The target was diphthamide biosynthesis protein 4 from Mucorales.

Target sequence: MSTHYEVLQVSETASFDLIKQRFQRLILQHHPDKRSENEDDTQAQRILKAWDVLRDSSSRKEYDIELEIQRNKKDMAISAEVDLDEMEYTEEEKTFSLVCRCSGEYLITEDELEEGIDVIGCNNCSLRIRVLYDVVDEEDA

Starting minibinder sequence: SRAREELLRLFMAFLRRAPMSDFLRRVSAYQAERYIREQNFDRLRRVLEMVRGFGSEEEVRRIEAAIRAQ

Predicted complex (target, then binder):
Amino acid sequence: MSTHYEVLQVSETASFDLIKQRFQRLILQHHPDKRSENEDDTQAQRILKAWDVLRDSSSRKEYDIELEIQRNKKDMAISAEVDLDEMEYTEEEKTFSLVCRCSGEYLITEDELEEGIDVIGCNNCSLRIRVLYDVVDEEDA
Amino acid sequence: SRAREELLRLFMAFLRRAPMSDFLRRVSAYQAERYIREQNFDRLRRVLEMVRGFGSEEEVRRIEAAIRAQ
Repeated sequence: MSTHYEVLQVSETASFDLIKQRFQRLILQHHPDKRSENEDDTQAQRILKAWDVLRDSSSRKEYDIELEIQRNKKDMAISAEVDLDEMEYTEEEKTFSLVCRCSGEYLITEDELEEGIDVIGCNNCSLRIRVLYDVVDEEDA
Repeated sequence: SRAREELLRLFMAFLRRAPMSDFLRRVSAYQAERYIREQNFDRLRRVLEMVRGFGSEEEVRRIEAAIRAQ
């Protein structure tokens, strides 16, 4: 799961010159003629792949975009879809709640649902759910 | 069936009369009608639990009895 930047041991903001310098150093250390017996082909392949992506400004830009997308997907992953009637309702706060498997809670108010919010995160972990419901006059069609 | 139609009428009358928000009423009406039609009485009981605080115990017990009669 290492990023190309981690493979080359550079910051994600590193200049091209630093990336190139680190690649040249690392490939000499992990080249087939100088590698250790246990991991040389795999690590050398990772180093070469990282260089192939990061050496070109266009492919680096595409990689950075893809990296950010994957990080956002991890943070926004929907763990389940839940019918609203599976949640508990608190009249005083007009709030629907569900206990998360981590022992935290998912919370959403009537006002939030009416505003169109239907994806909520647990207050204790990174899991999210989508709340499903309909109303008798939803479409008016 | 006849018993199911009576359950529907009883539940919907309760939802119309009870002093709940318009949002909660509309959602509960949709869900109750759906679950009665689908004969999903476990979920129908969940809808009843969600709204029971807005009605008298007599009204709620009448609906519970109608569900049991299914």

All structures and effects on binding described here were computed, not measured.

The first mutant was F23R/R34N/R46D. In the starting binder, F23 lay against target F96, E110, L113, E114 and Y133, while R34 grazed target D83 and R46 grazed D85 and E86. Predicted binding dropped sharply, and no reliable complex emerged. Putting a charge into the partly hydrophobic site around F23 was a plausible cause, though the mutations were not separated.

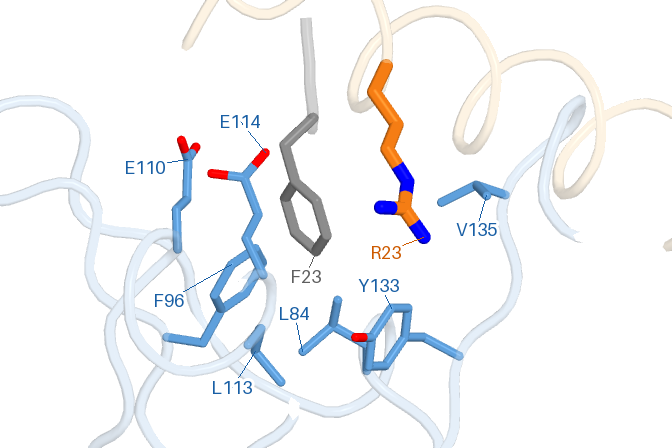
F23R overlaid on the parent's pose near target F96, L113 and Y133, with the old side chain gray, the new one orange and target residues blue. Throughout, dashed lines are the polar contacts of just the one model drawn; the text counts only contacts that most of the models share.

R26Y/R43Y/M50Y replaced three contacting residues. R26 rested on target V135 and V136, with a backbone hydrogen bond to the latter; R43 formed salt bridges to target D83, D85 and E86; and M50 touched target Y89 and F96. In silico, affinity fell steeply. The binder could not be placed with confidence, perhaps partly because tyrosine cannot replace R43's charge pairing.

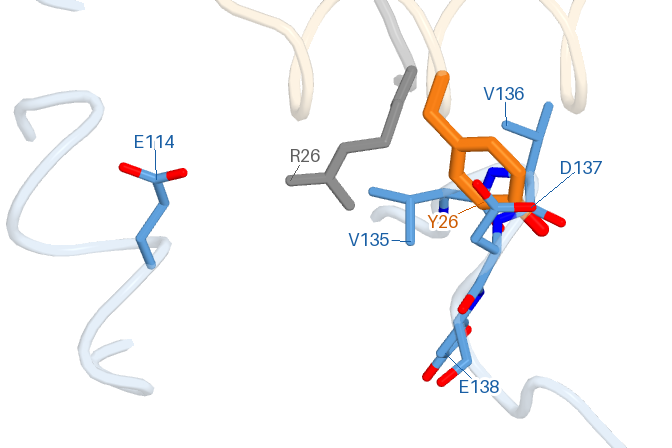
R26Y overlaid on the parent's pose near target E114, V135 and V136.

Q31S shortened a helix 2 glutamine that hydrogen-bonded to target D85. The mutation badly undermined the modelled interaction, leaving no dependable pose. This parent may have relied on glutamine's reach to D85.

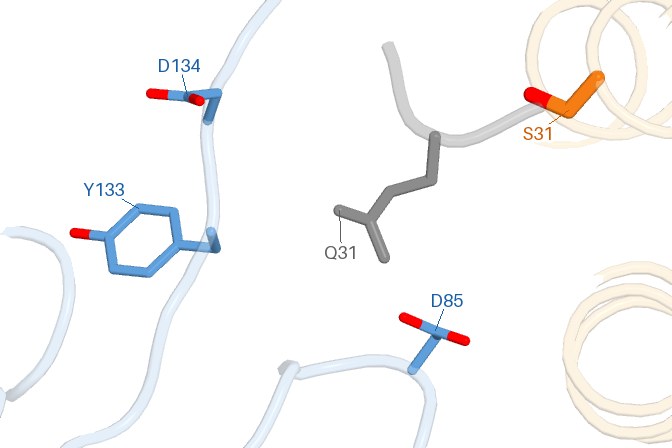
Q31S overlaid on the parent's pose near target D85, Y133 and D134.

R26L changed only the arginine lying along target V135 and V136. Predicted engagement waned drastically, and the binder's position became uncertain. Leucine can make the same backbone hydrogen bond, so arginine's length or charge probably mattered.

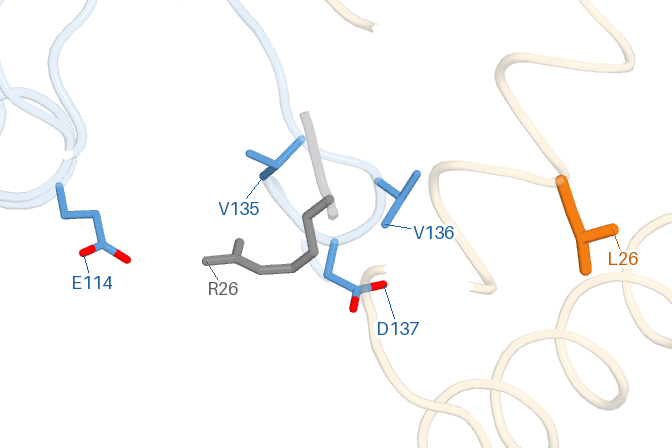
R26L overlaid on the parent's pose near target E114, V135 and V136.

Next came R34H, at a helix 2 residue that only brushed target D83. Binding dropped heavily in the model, with no convincing complex. So slight a contact hardly explains this, although general attraction to the acidic surface may have contributed.

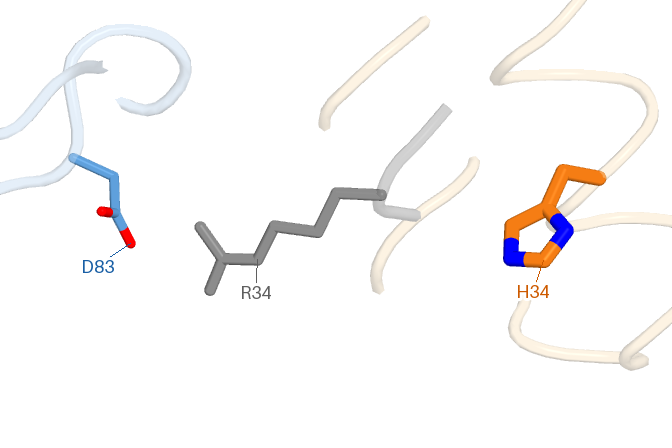
R34H overlaid on the parent's pose beside target D83.

A3P/E33M/V60A altered helices 1, 2 and 4 at positions with no consistent target contact. Computed affinity rose, and this mutant became the parent. M33 lightly touched target V136, binder V27 settled against target L84, and binder R34 gained a salt bridge to target D83, while binder M50 left target F96. Removing a glutamate near an acidic target may have helped, but no single mutation can be credited.

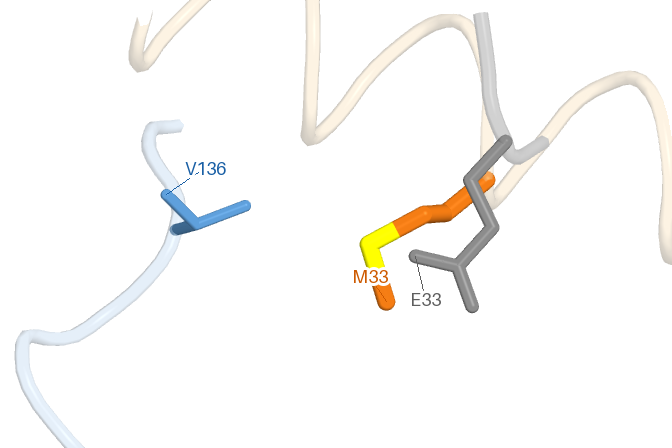
E33M beside target V136.

In the new parent, V27R/Q31K/R43Y changed the valine against target L84, the glutamine now just skimming target L84 and D85, and the arginine paired with target D83 and E86. Together they severely undermined the predicted interaction, and no trustworthy pose remained. Crowding at position 27 and the loss of R43's salt bridges were both plausible causes.

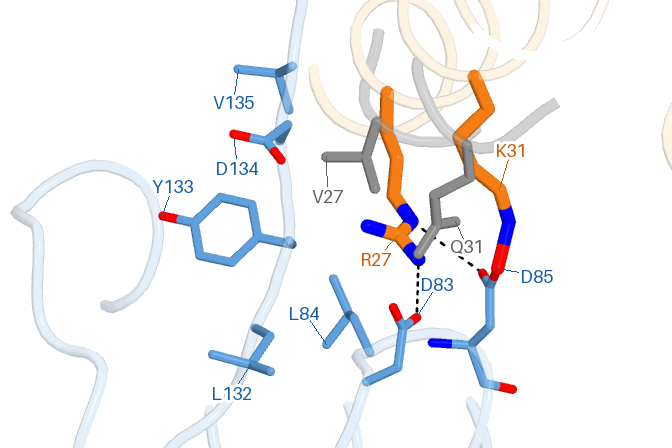
V27R and Q31K near target D83, L84, D85 and Y133.

L24V/V27R/Y30M ran along helix 2, where L24 contacted target Y89 and F96, V27 met target L84, and Y30 covered target D134 and V135. Modelled engagement weakened greatly, without a well-defined complex. V27R was shared with the previous mutant, which made a long, charged residue there suspect, but it was never tested alone.

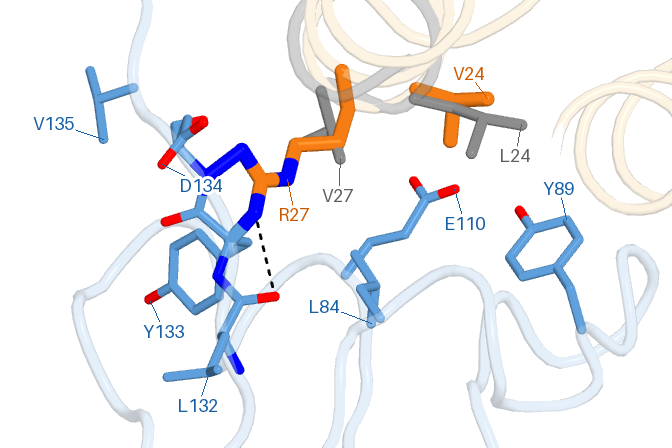
V27R and L24V near target L84, Y89, Y133 and V135.

R26E reversed the charge of a residue that, in this parent, paired with target E114 as well as lying along V135 and V136. Predicted binding plunged, and the binder found no reliable placement. Repulsion from E114 was likely, though the result with neutral leucine suggested that losing arginine was costly in itself.

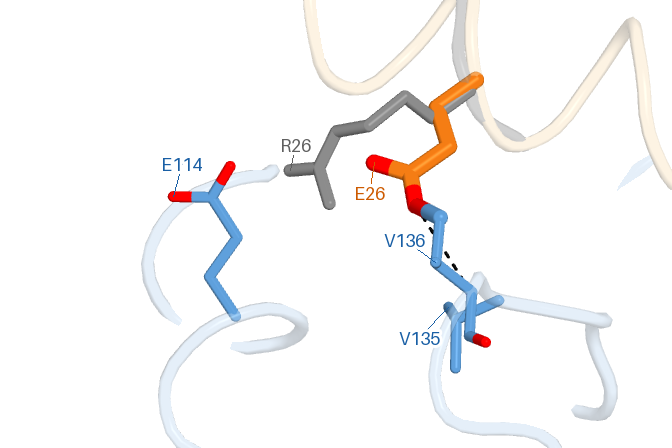
R26E near target E114, V135 and V136.

Q31S was then made in the current parent, where the glutamine only grazed target L84 and D85. In silico, it raised affinity, and it was carried forward. S31 had no persistent target contact, but binder F23 now reached target L84. The same mutation had been very damaging when Q31 hydrogen-bonded to D85. With that bond already gone, a smaller side chain may have let helix 2 seat better.

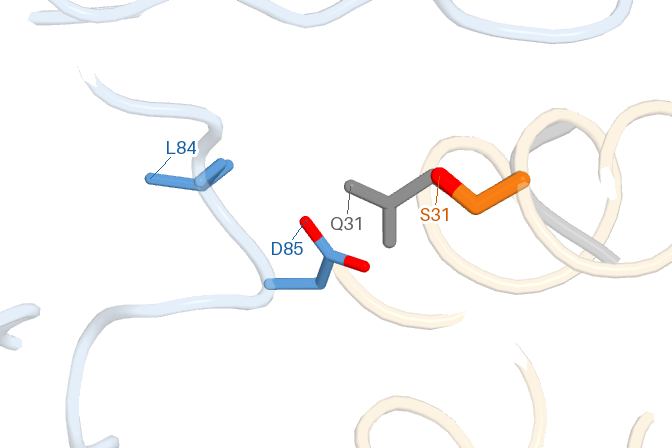
Q31S near target L84 and D85.

Y30E replaced the ring lying over target D134 and V135. The change weakened the computed interaction. E30 kept both contacts and added target V136, but brought its carboxylate close to D134. That repulsion probably outweighed a new salt bridge from binder R34 to D134, and binder R43 also lost its packing against target E86.

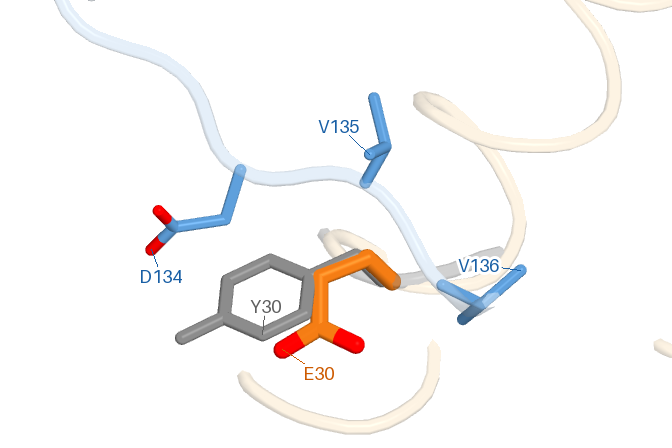
Y30E near target D134, V135 and V136.

Y35D removed a tyrosine that both leaned on target D85 and hydrogen-bonded to it. Predicted engagement waned. The aspartate set a negative charge beside D85, and although binder R34 gained a salt bridge there, binder R43 lost its own to target E86. The acidic patch apparently preferred a hydrogen-bond donor to another acid.

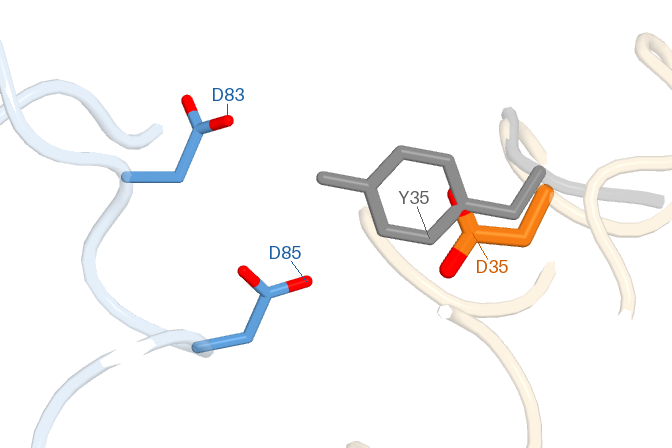
Y35D near target D83 and D85.

L24H was tried at the leucine resting on target Y89 and F96. Binding fell sharply in the model. Histidine still touched both rings, but binder F23 lost target L84 and F96, and binder V27 also lost L84. A more polar, differently shaped side chain seemed to unsettle the neighbouring hydrophobic packing.

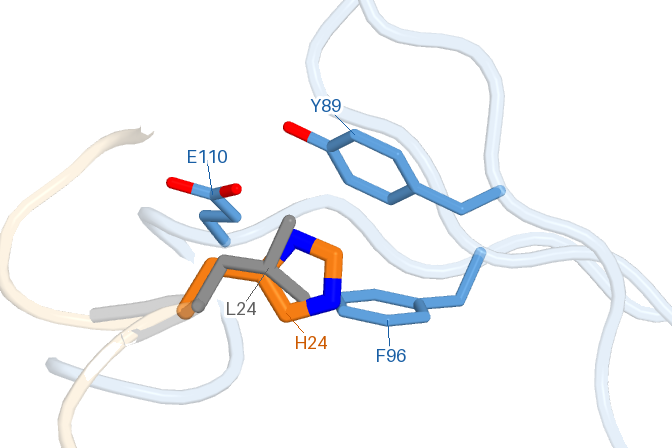
L24H near target Y89, F96 and E110.

Y30I put a branched aliphatic residue in place of the tyrosine on target D134 and V135. Computed affinity declined. I30 touched target D134 through V136, and binder S31 and R34 gained polar contacts to D134. However, binder R26 lost its contact with target V135 and its backbone bond to V136, and binder F23 lost target L84. As with glutamate, touching the same segment apparently did not substitute for the flat ring.

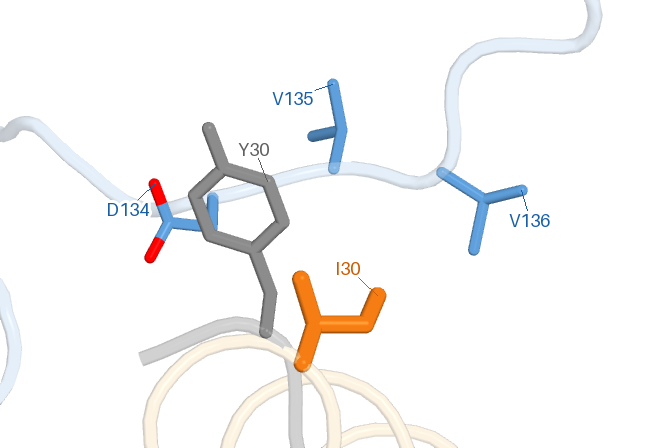
Y30I near target D134, V135 and V136.

L24N exchanged the leucine on target Y89 and F96 for a small amide. This strongly undermined the predicted interaction. N24 made only glancing contact with target Y89, F96 and E110, and binder F23 again lost target L84. Taken with histidine, this suggested that the position needed a nonpolar side chain.

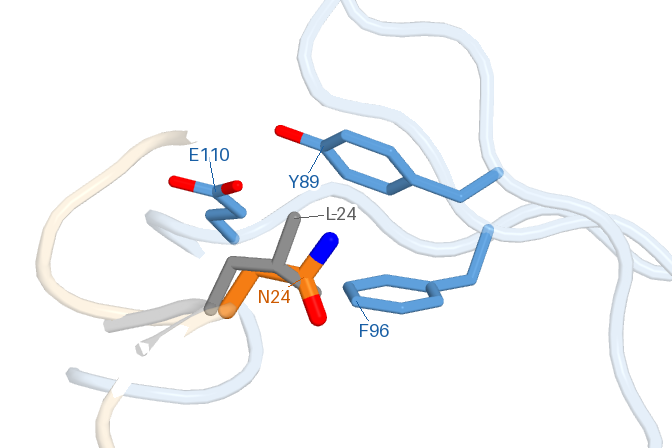
L24N near target Y89, F96 and E110.

M50R changed a helix 3 methionine lying against target D85 and Y89. Modelled engagement intensified greatly, and the mutant became the parent. R50 formed a salt bridge to D85 while contacting both Y89 and target F96. Binder S31 gained a hydrogen bond to D85, whereas binder R43 and V47 lost their respective salt bridge and packing there, and binder V27 left target L84. Arginine probably suited this boundary because its long stem could lie along aromatic rings while its tip reached the acid.

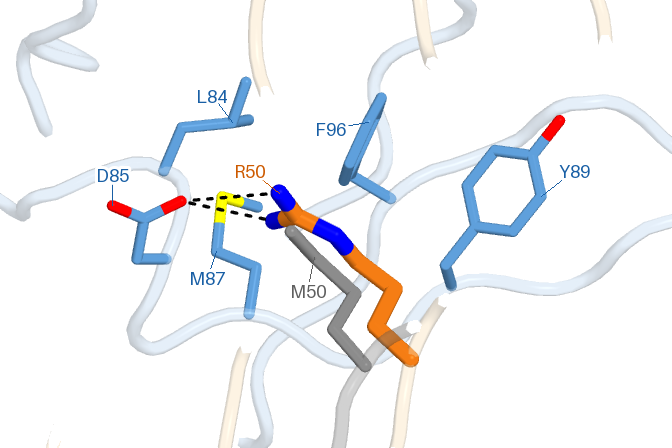
M50R near target D85, Y89 and F96.

S21R/F23W/F54D changed a loop serine hydrogen-bonded to target E110, the phenylalanine nestled among target L84, F96, L113, Y133 and V135, and a helix 3 phenylalanine on target Y89 and E91. Predicted binding dropped steeply. R21 made salt bridges to target E110, D111 and E114, and binder Y30 gained a hydrogen bond to target D134, but W23 lacked the L84 and V135 contacts and D54 sat near the like charge of E91. Poorer packing and repulsion may have outweighed the new bonds, though the individual effects could not be separated.

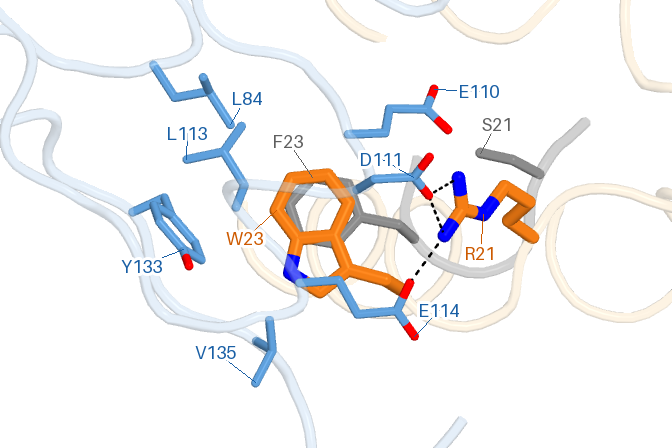
F23W and S21R near target L84, E110, D111, E114 and Y133.

The best design overall carried A3P/Q31S/E33M/M50R/V60A. It had a confidently modelled interface and was predicted to bind far better than the starting binder.

Final sequence: SRPREELLRLFMAFLRRAPMSDFLRRVSAYSAMRYIREQNFDRLRRVLERVRGFGSEEEARRIEAAIRAQ

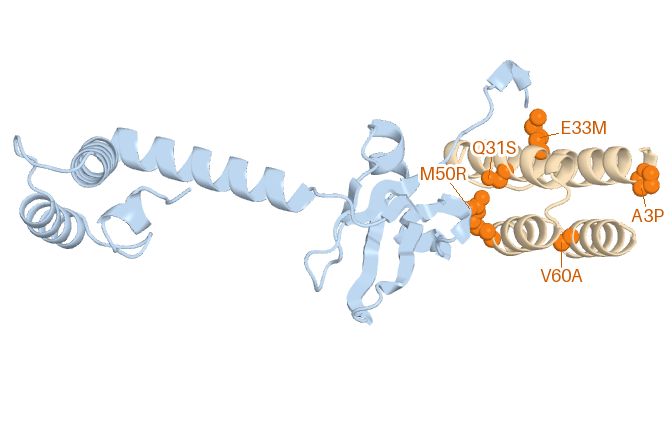
The final complex, with the target pale blue, the binder pale orange and side chains that differ from the start as orange spheres.

Against this target, the predictions favored a hydrophobic centre bordered by basic residues and hydrogen-bond donors. At the centre, binder F23 fitted among target L84, F96, L113, Y133 and V135, supported by nonpolar L24, compact V27 and aromatic F54. Along target D134 to V136, the preferred binder residues were arginine at 26, with its backbone bond intact, and tyrosine at 30. The target's D83, D85 and E86 were best met by binder R34, R43, Y35 and R50, whose combination of charge pairing and packing accompanied the largest predicted gain. Serine at binder position 31 helped only in a parent where glutamine no longer bonded to D85. The predictions disfavored acids at binder positions 26, 30 and 35, polar residues at 24, and replacing R26 or R34. They also cautioned against changing F23, R43 or F54, or putting arginine at 27, although that evidence came only from combined mutations.